Researcher: How does a small helical binder grip a surface that mixes lysines, arginines and acidic residues with aromatic rings? That is the problem posed by the strands and loops at this site on a GldM C-terminal domain-containing protein from Hanstruepera, a gliding motility-associated protein.

The target sequence is: MKLSLFAVLLFLSLNVFAQEEITNCEVTLTKEAFLQKPIPDSCFGLSVDEIPPKIRSFKIKFRKHPSISLHGNQLNGLGKNYLKMTPVGDYITIFDIKLLEESNIKPPKSIVIEIVSKKE

The starting minibinder is: DEQQERILQRFINVFNEDMQLIASGIEDREEGLRDLERLFQNYLEASEESGAPEERLEIIREHLRRAQAQ

Backbone model:
């Protein structure tokens, strides 16, 4: 009896994933930080000894503009122009993330980024 | 929970804005609808994997169906 209760508790702890911390990554970035690296390492749910996987491509949605396909973890000229047009407080969505190589680390399905101003 | 409601509202805003871009001809209809479908399909899958409540999933599905029905 005590052994079966312990096994049930272990199974419950194994199945308890924190809700939505991997699948709906929400971050805040300044325009400078976003320009340097659009997909933050924090969105991969990395353990202490993991490094982020390399990005092959992703799609990005700026408010009120068509989606853009981008290669690598960077913006192209059009993406830089749309970023310049994005007001502080507005949101950018990244989706359709594809990795350069197969990895045990899965990319998030979507990322929502709030653009903020520099503090201080 | 409040964070997830804000995220849902952001996706709904994007849907409505994209439909306007398509209707006005600013965004290509075929490409724009394909990208909108991918955006909401990925959001649905992410929400399913994270165990989102069925009410939220159904709202996402309704928008996906609307994009597909165009």
């Amino acid at each position: 009896m005590k052994l079966s209760l312990f096994a049930v508790l272990l199974f419950l702890s194994l199945n308890v994933f924190a809700q939505e911390e991997i699948t709906n990554c929400e971050v805040t970035l300044t325009k400078e930080a976003f320009l340097q690296k659009p997909i933050p390492d924090s969105c991969f749910g990395l353990s202490v000894d993991e490094i982020p996987p390399k990005i092959r491509s992703f799609k990005i949605k700026f408010r009120k503009h068509p989606s853009i396909s981008l290669h690598g973890n960077q913006l192209n000229g059009l993406g830089k122009n749309y970023l310049k047009m994005t007001p502080v407080g507005d949101y950018i969505t990244i989706f359709d993330i594809k990795l350069l190589e197969e990895s045990n680390i899965k990319p998030p399905k979507s990322i929502v980024i709030e653009i903020v101003s520099k503090k201080e | 929970d409040e964070q997830q409601e804000r995220i849902l509202q952001r996706f709904i805003n994007v849907f409505n804005e994209d439909m306007q871009l398509i209707a006005s001809g600013i965004e290509d209809r075929e490409e724009g609808l394909r990208d909108l479908e991918r955006l909401f399909q990925n959001y649905l899958e992410a929400s399913e994997e994270s165990g989102a409540p069925e009410e939220r999933l159904e709202i996402i599905r309704e928008h996906l169906r609307r994009a597909q029905a165009q």

Modeller: Every structure and outcome here is a computed prediction, with no binding measurements behind it. Two binder helices and their connecting loop lie against the site, and each trial is compared with the best design so far.

Researcher: Give me a call on Asp18Pro: keep, cut, or indifferent?

Modeller: Cut; predicted binding worsens sharply. Asp18, in the first helix, forms a salt bridge with the target's Lys61. With proline, no reliable bound arrangement emerges, probably because it both removes the charge and disrupts the helix.

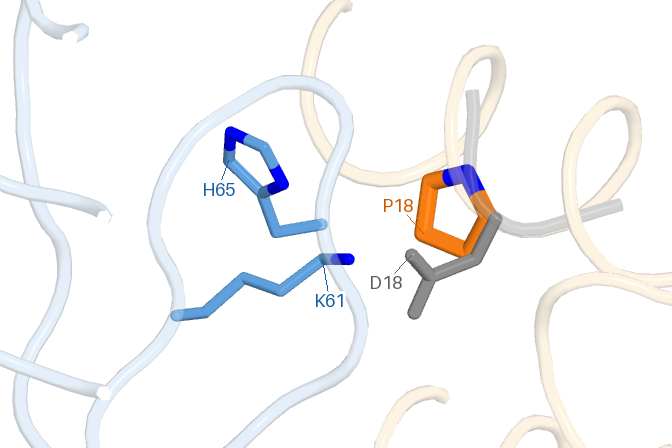
Asp18Pro near target Lys61 and His65, with the old side chain gray, the new one orange and target residues blue. Here and below, any dashes link polar atoms that lie close in one sampled model; the text follows the consensus of the predictions, so the two can differ.

Researcher: What is the expected affinity change for Ile7Arg?

Modeller: A large predicted increase, so it is carried forward. Ile7, in the first helix, merely rests against the target's Glu26, whereas arginine forms a salt bridge with it. A positive charge plausibly suits that acidic neighbour better than hydrocarbon does.

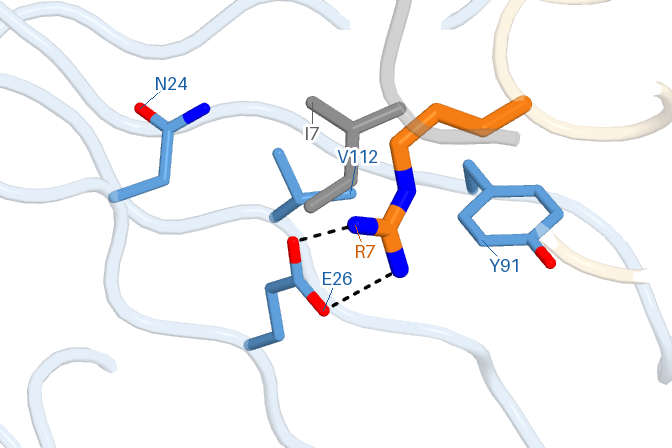
Ile7Arg with target Asn24, Glu26, Tyr91 and Val112.

Researcher: What happens to affinity when Leu21Val is introduced?

Modeller: Predicted affinity falls steeply. Leu21, late in the first helix, lies against the target's His65 and Pro66. Valine touches Lys64 instead, and the binder shifts. The shorter side chain seems unable to fill the same space.

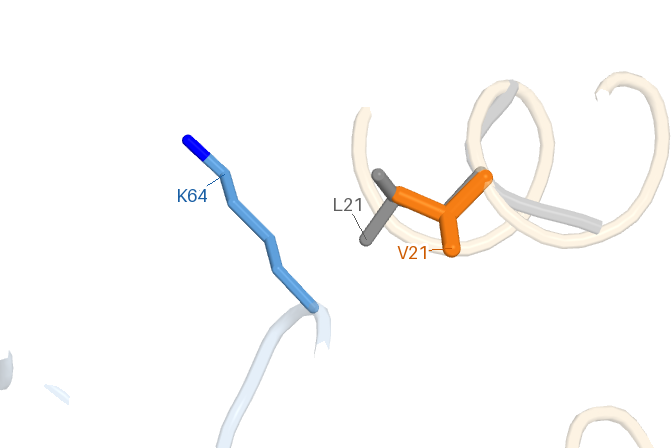
Leu21Val beside target Lys64, with the old binder overlaid on the new pose.

Researcher: Is Asp18Leu harmful or helpful?

Modeller: Very harmful, the prediction suggests. Leucine still touches the target's Lys61, but the salt bridge disappears and the binder moves. Since leucine is comfortable in helices, the missing charge is the likely problem.

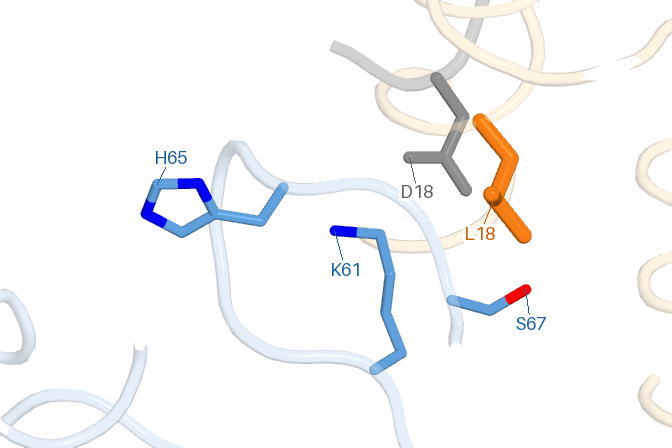
Asp18Leu with target Lys61, His65 and Ser67.

Researcher: Is Leu21Met likely to gain or lose affinity?

Modeller: It is predicted to gain, giving a new best design so far. Methionine keeps leucine's contacts with the target's His65 and Pro66 and adds Lys64, so a longer, flexible nonpolar chain appears to fit this loop. The binder's Arg10 also finds new backbone hydrogen bonds, which may contribute.

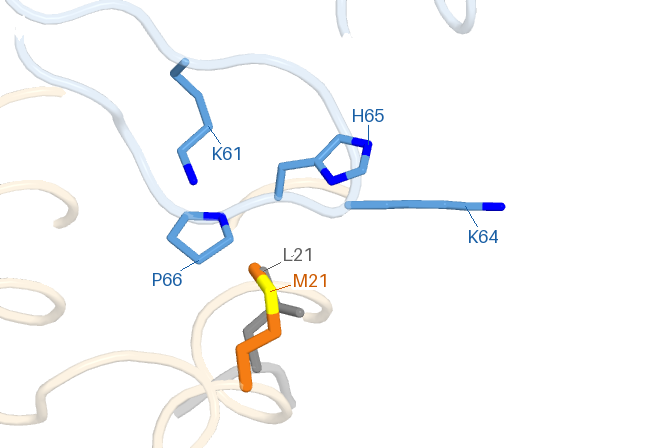
Leu21Met with target Lys61, Lys64, His65 and Pro66.

Researcher: Should we keep or cut Glu17Gln?

Modeller: Cut; modelled binding is far worse. Glu17, in the first helix, forms a salt bridge with the target's Arg63 and a hydrogen bond to the Lys64 backbone. Glutamine loses both and only grazes Tyr91 as the binder shifts. The two side chains are similar in shape, which points to charge.

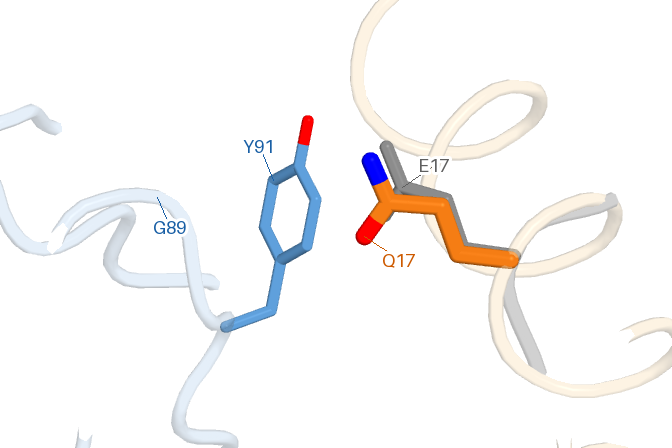
Glu17Gln near target Gly89 and Tyr91, with the old binder overlaid on the new pose.

Researcher: What affinity change is expected for Leu39Glu?

Modeller: A large predicted decrease. Leu39, in the second helix, nestles against the target's Lys61, Thr93 and Phe95, while the glutamate variant has no dependable pose. Burying a charge there probably costs more than the nearby lysine can repay.

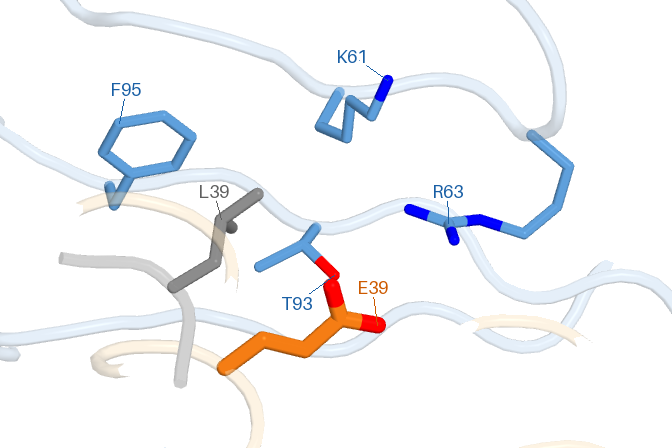
Leu39Glu with target Lys61, Arg63, Thr93 and Phe95.

Researcher: What happens to affinity with Arg6Thr?

Modeller: Computed affinity drops sharply. Arg6, early in the first helix, forms a salt bridge with the target's Glu114, but threonine holds no lasting contact. The binder's Arg10 also loses its hydrogen bonds to the backbone of target Lys61 and Tyr91. Either loss could matter, as could threonine's poor fit in helices.

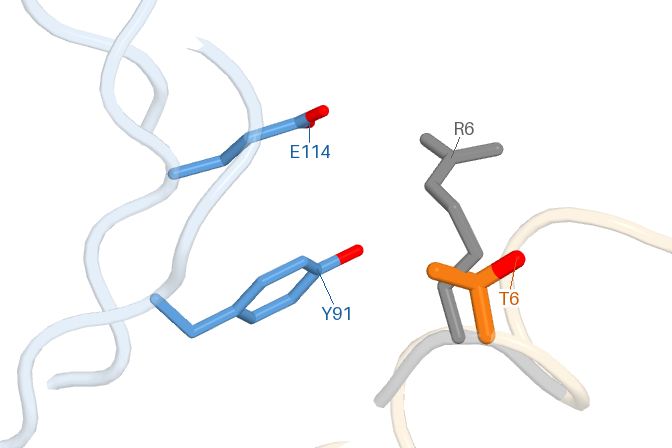
Arg6Thr with target Tyr91 and Glu114.

Researcher: Does Met21Gln harm or help?

Modeller: It does considerable harm in the prediction. Methionine's contacts with the target's Lys64, His65 and Pro66 vanish, glutamine finds no stable partner, and the binder sits differently. Glutamine is about as long, so nonpolar character seems to matter alongside reach.

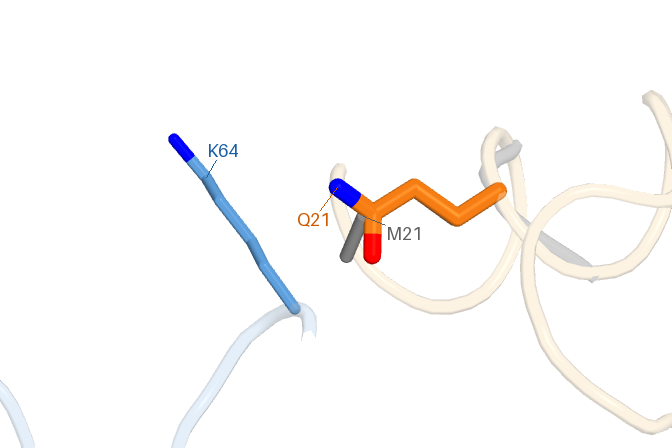
Met21Gln near target Lys64, with the old binder overlaid on the new pose.

Researcher: Assess whether Arg10Tyr gains or loses affinity.

Modeller: A gain is predicted, and it is carried forward. Arg10, in the first helix, hydrogen-bonds to the target's Thr93 and the backbone of Lys61 and Tyr91. Tyrosine gives up those backbone bonds, but bonds to both the side chain and backbone of Thr93 and stays against Arg63 and Tyr91. A neutral ring may suit Arg63 better than another positive charge.

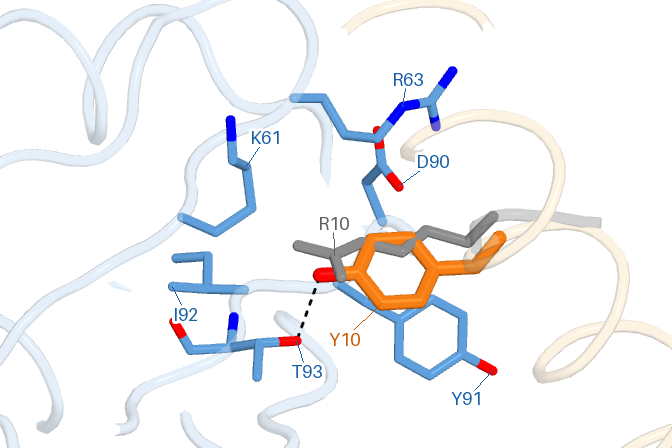
Arg10Tyr with target Lys61, Arg63, Asp90, Tyr91, Ile92 and Thr93.

Researcher: Keep, cut, or indifferent on Arg6Ala?

Modeller: Indifferent; predicted binding is flat, so Arg6 stays. Alanine loses the salt bridge to the target's Glu114 and a hydrogen bond to Tyr91, which it now only brushes. The bridge therefore looks dispensable here. Alanine suits helices better than threonine, but the binder now also carries Tyr10, so the contrast has no single clear cause.

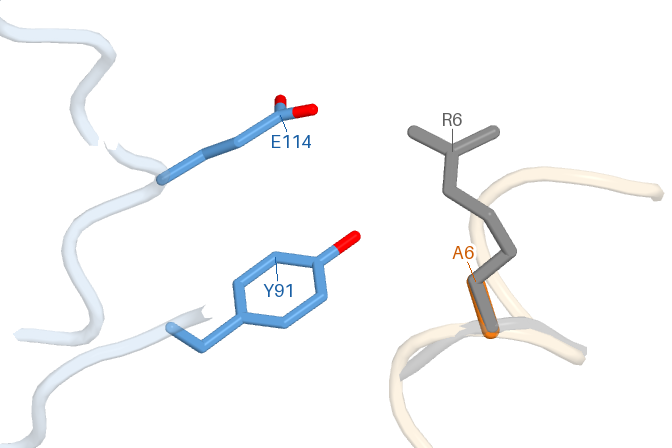
Arg6Ala with target Tyr91 and Glu114.

Researcher: What is the expected affinity change for Arg38Ala?

Modeller: None to speak of is predicted. Arg38, in the second helix, leans on the target's Phe95 and pairs with Asp96; alanine keeps just a faint touch on Phe95. The contacts alone do not explain why this costs so little.

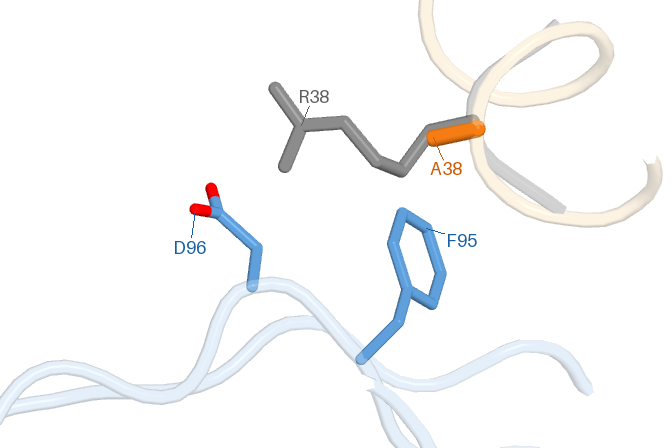
Arg38Ala with target Phe95 and Asp96.

Researcher: What happens to affinity when Glu27His is introduced?

Modeller: Modelled affinity holds steady. This residue sits in the binder's connecting loop, and glutamate and histidine both rest on the target's Pro66. That contact apparently needs no negative charge.

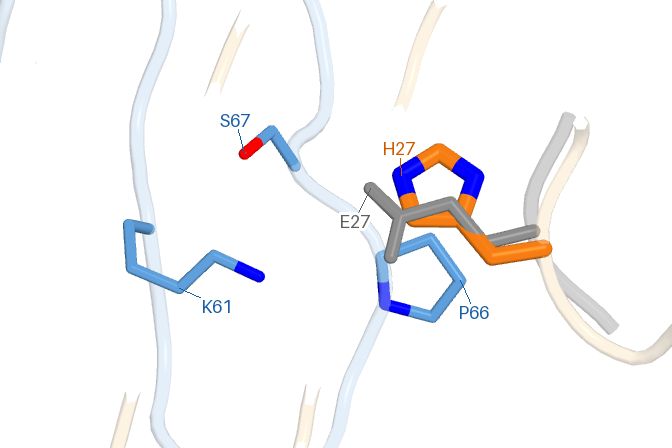
Glu27His with target Lys61, Pro66 and Ser67.

Researcher: Is Asp35Asn harmful or helpful?

Modeller: Neither, going by the prediction. In the second helix, Asp35's salt bridge with the target's Lys59 becomes a hydrogen bond, and contact with Phe95 remains. The binder's Glu31 also loses its bridge to Lys59, so a neutral polar partner seems sufficient for this lysine.

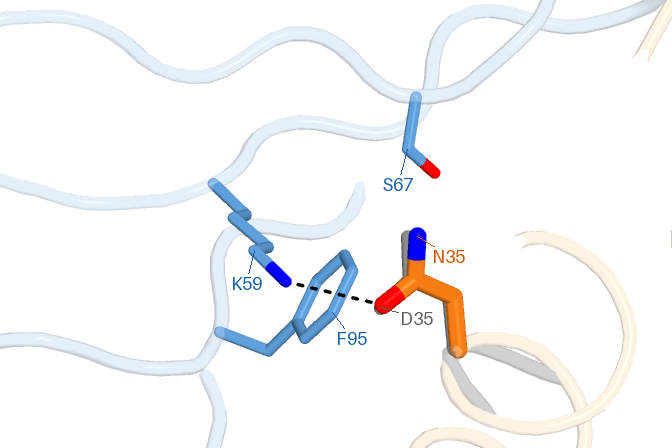
Asp35Asn with target Lys59, Ser67 and Phe95.

Researcher: Is Glu27Ile likely to gain or lose affinity?

Modeller: Likely neither; predicted affinity holds. Isoleucine takes over glutamate's contact with the target's Pro66, while the binder's Met21 loses touch with that proline. This loop position seems to accept quite different chemistries.

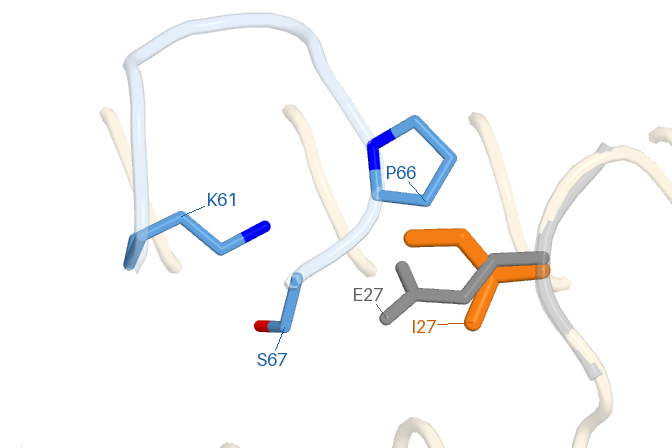
Glu27Ile with target Lys61, Pro66 and Ser67.

Researcher: Give me a call on Glu17Asp.

Modeller: Indifferent; computed binding is about the same. Though shorter, aspartate preserves the salt bridge with the target's Arg63 and the hydrogen bond to the Lys64 backbone. Set beside the glutamine result, this suggests that charge matters more than length.

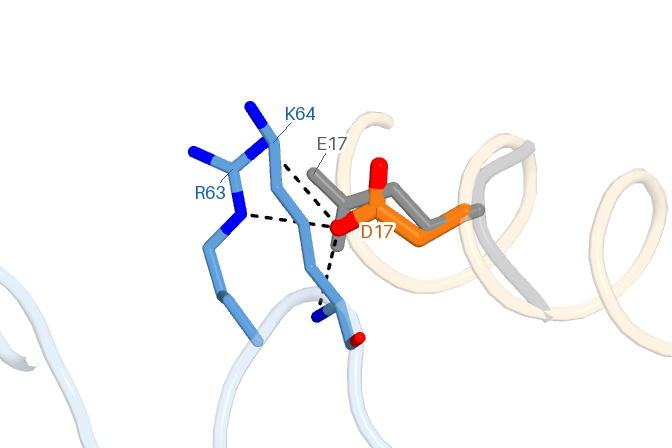
Glu17Asp with target Arg63 and Lys64.

Researcher: Which design is best overall?

Modeller: Ile7Arg/Arg10Tyr/Leu21Met, which has a confidently modelled interface and is predicted to bind far better than the starting design.

Its sequence is: DEQQERRLQYFINVFNEDMQMIASGIEDREEGLRDLERLFQNYLEASEESGAPEERLEIIREHLRRAQAQ

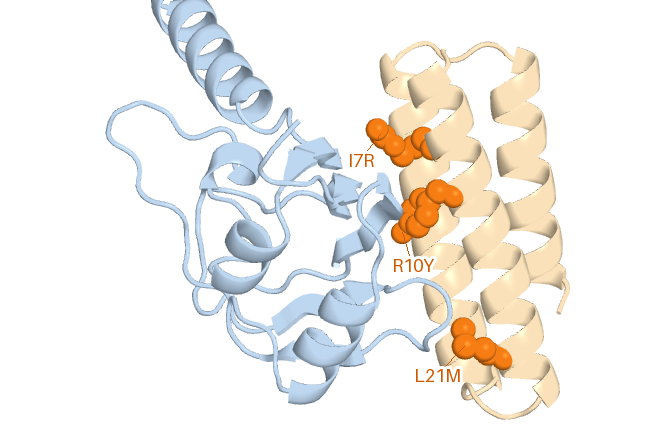
The final complex, with the target pale blue, the binder pale orange and side chains that differ from the start as orange spheres.

Researcher: What does this target want from a binder?

Modeller: The predictions favor a first helix with arginine at position 7 for the target's Glu26, tyrosine at 10 for Arg63, Tyr91 and Thr93, and acidic residues at 17 and 18 for Arg63 and Lys61. They also favor a long nonpolar side chain, methionine, at 21 against the target's Lys64 to Pro66 loop, and leucine at 39 in the second helix against Thr93 and Phe95.

Binder positions 27, 35 and 38 tolerate the substitutions tried, and position 6 accepts alanine alongside Tyr10. The predictions argue against removing the charge at 17 or 18, proline at 18, a short or polar side chain at 21, an acid at 39 and, at least alongside Arg10, threonine at 6.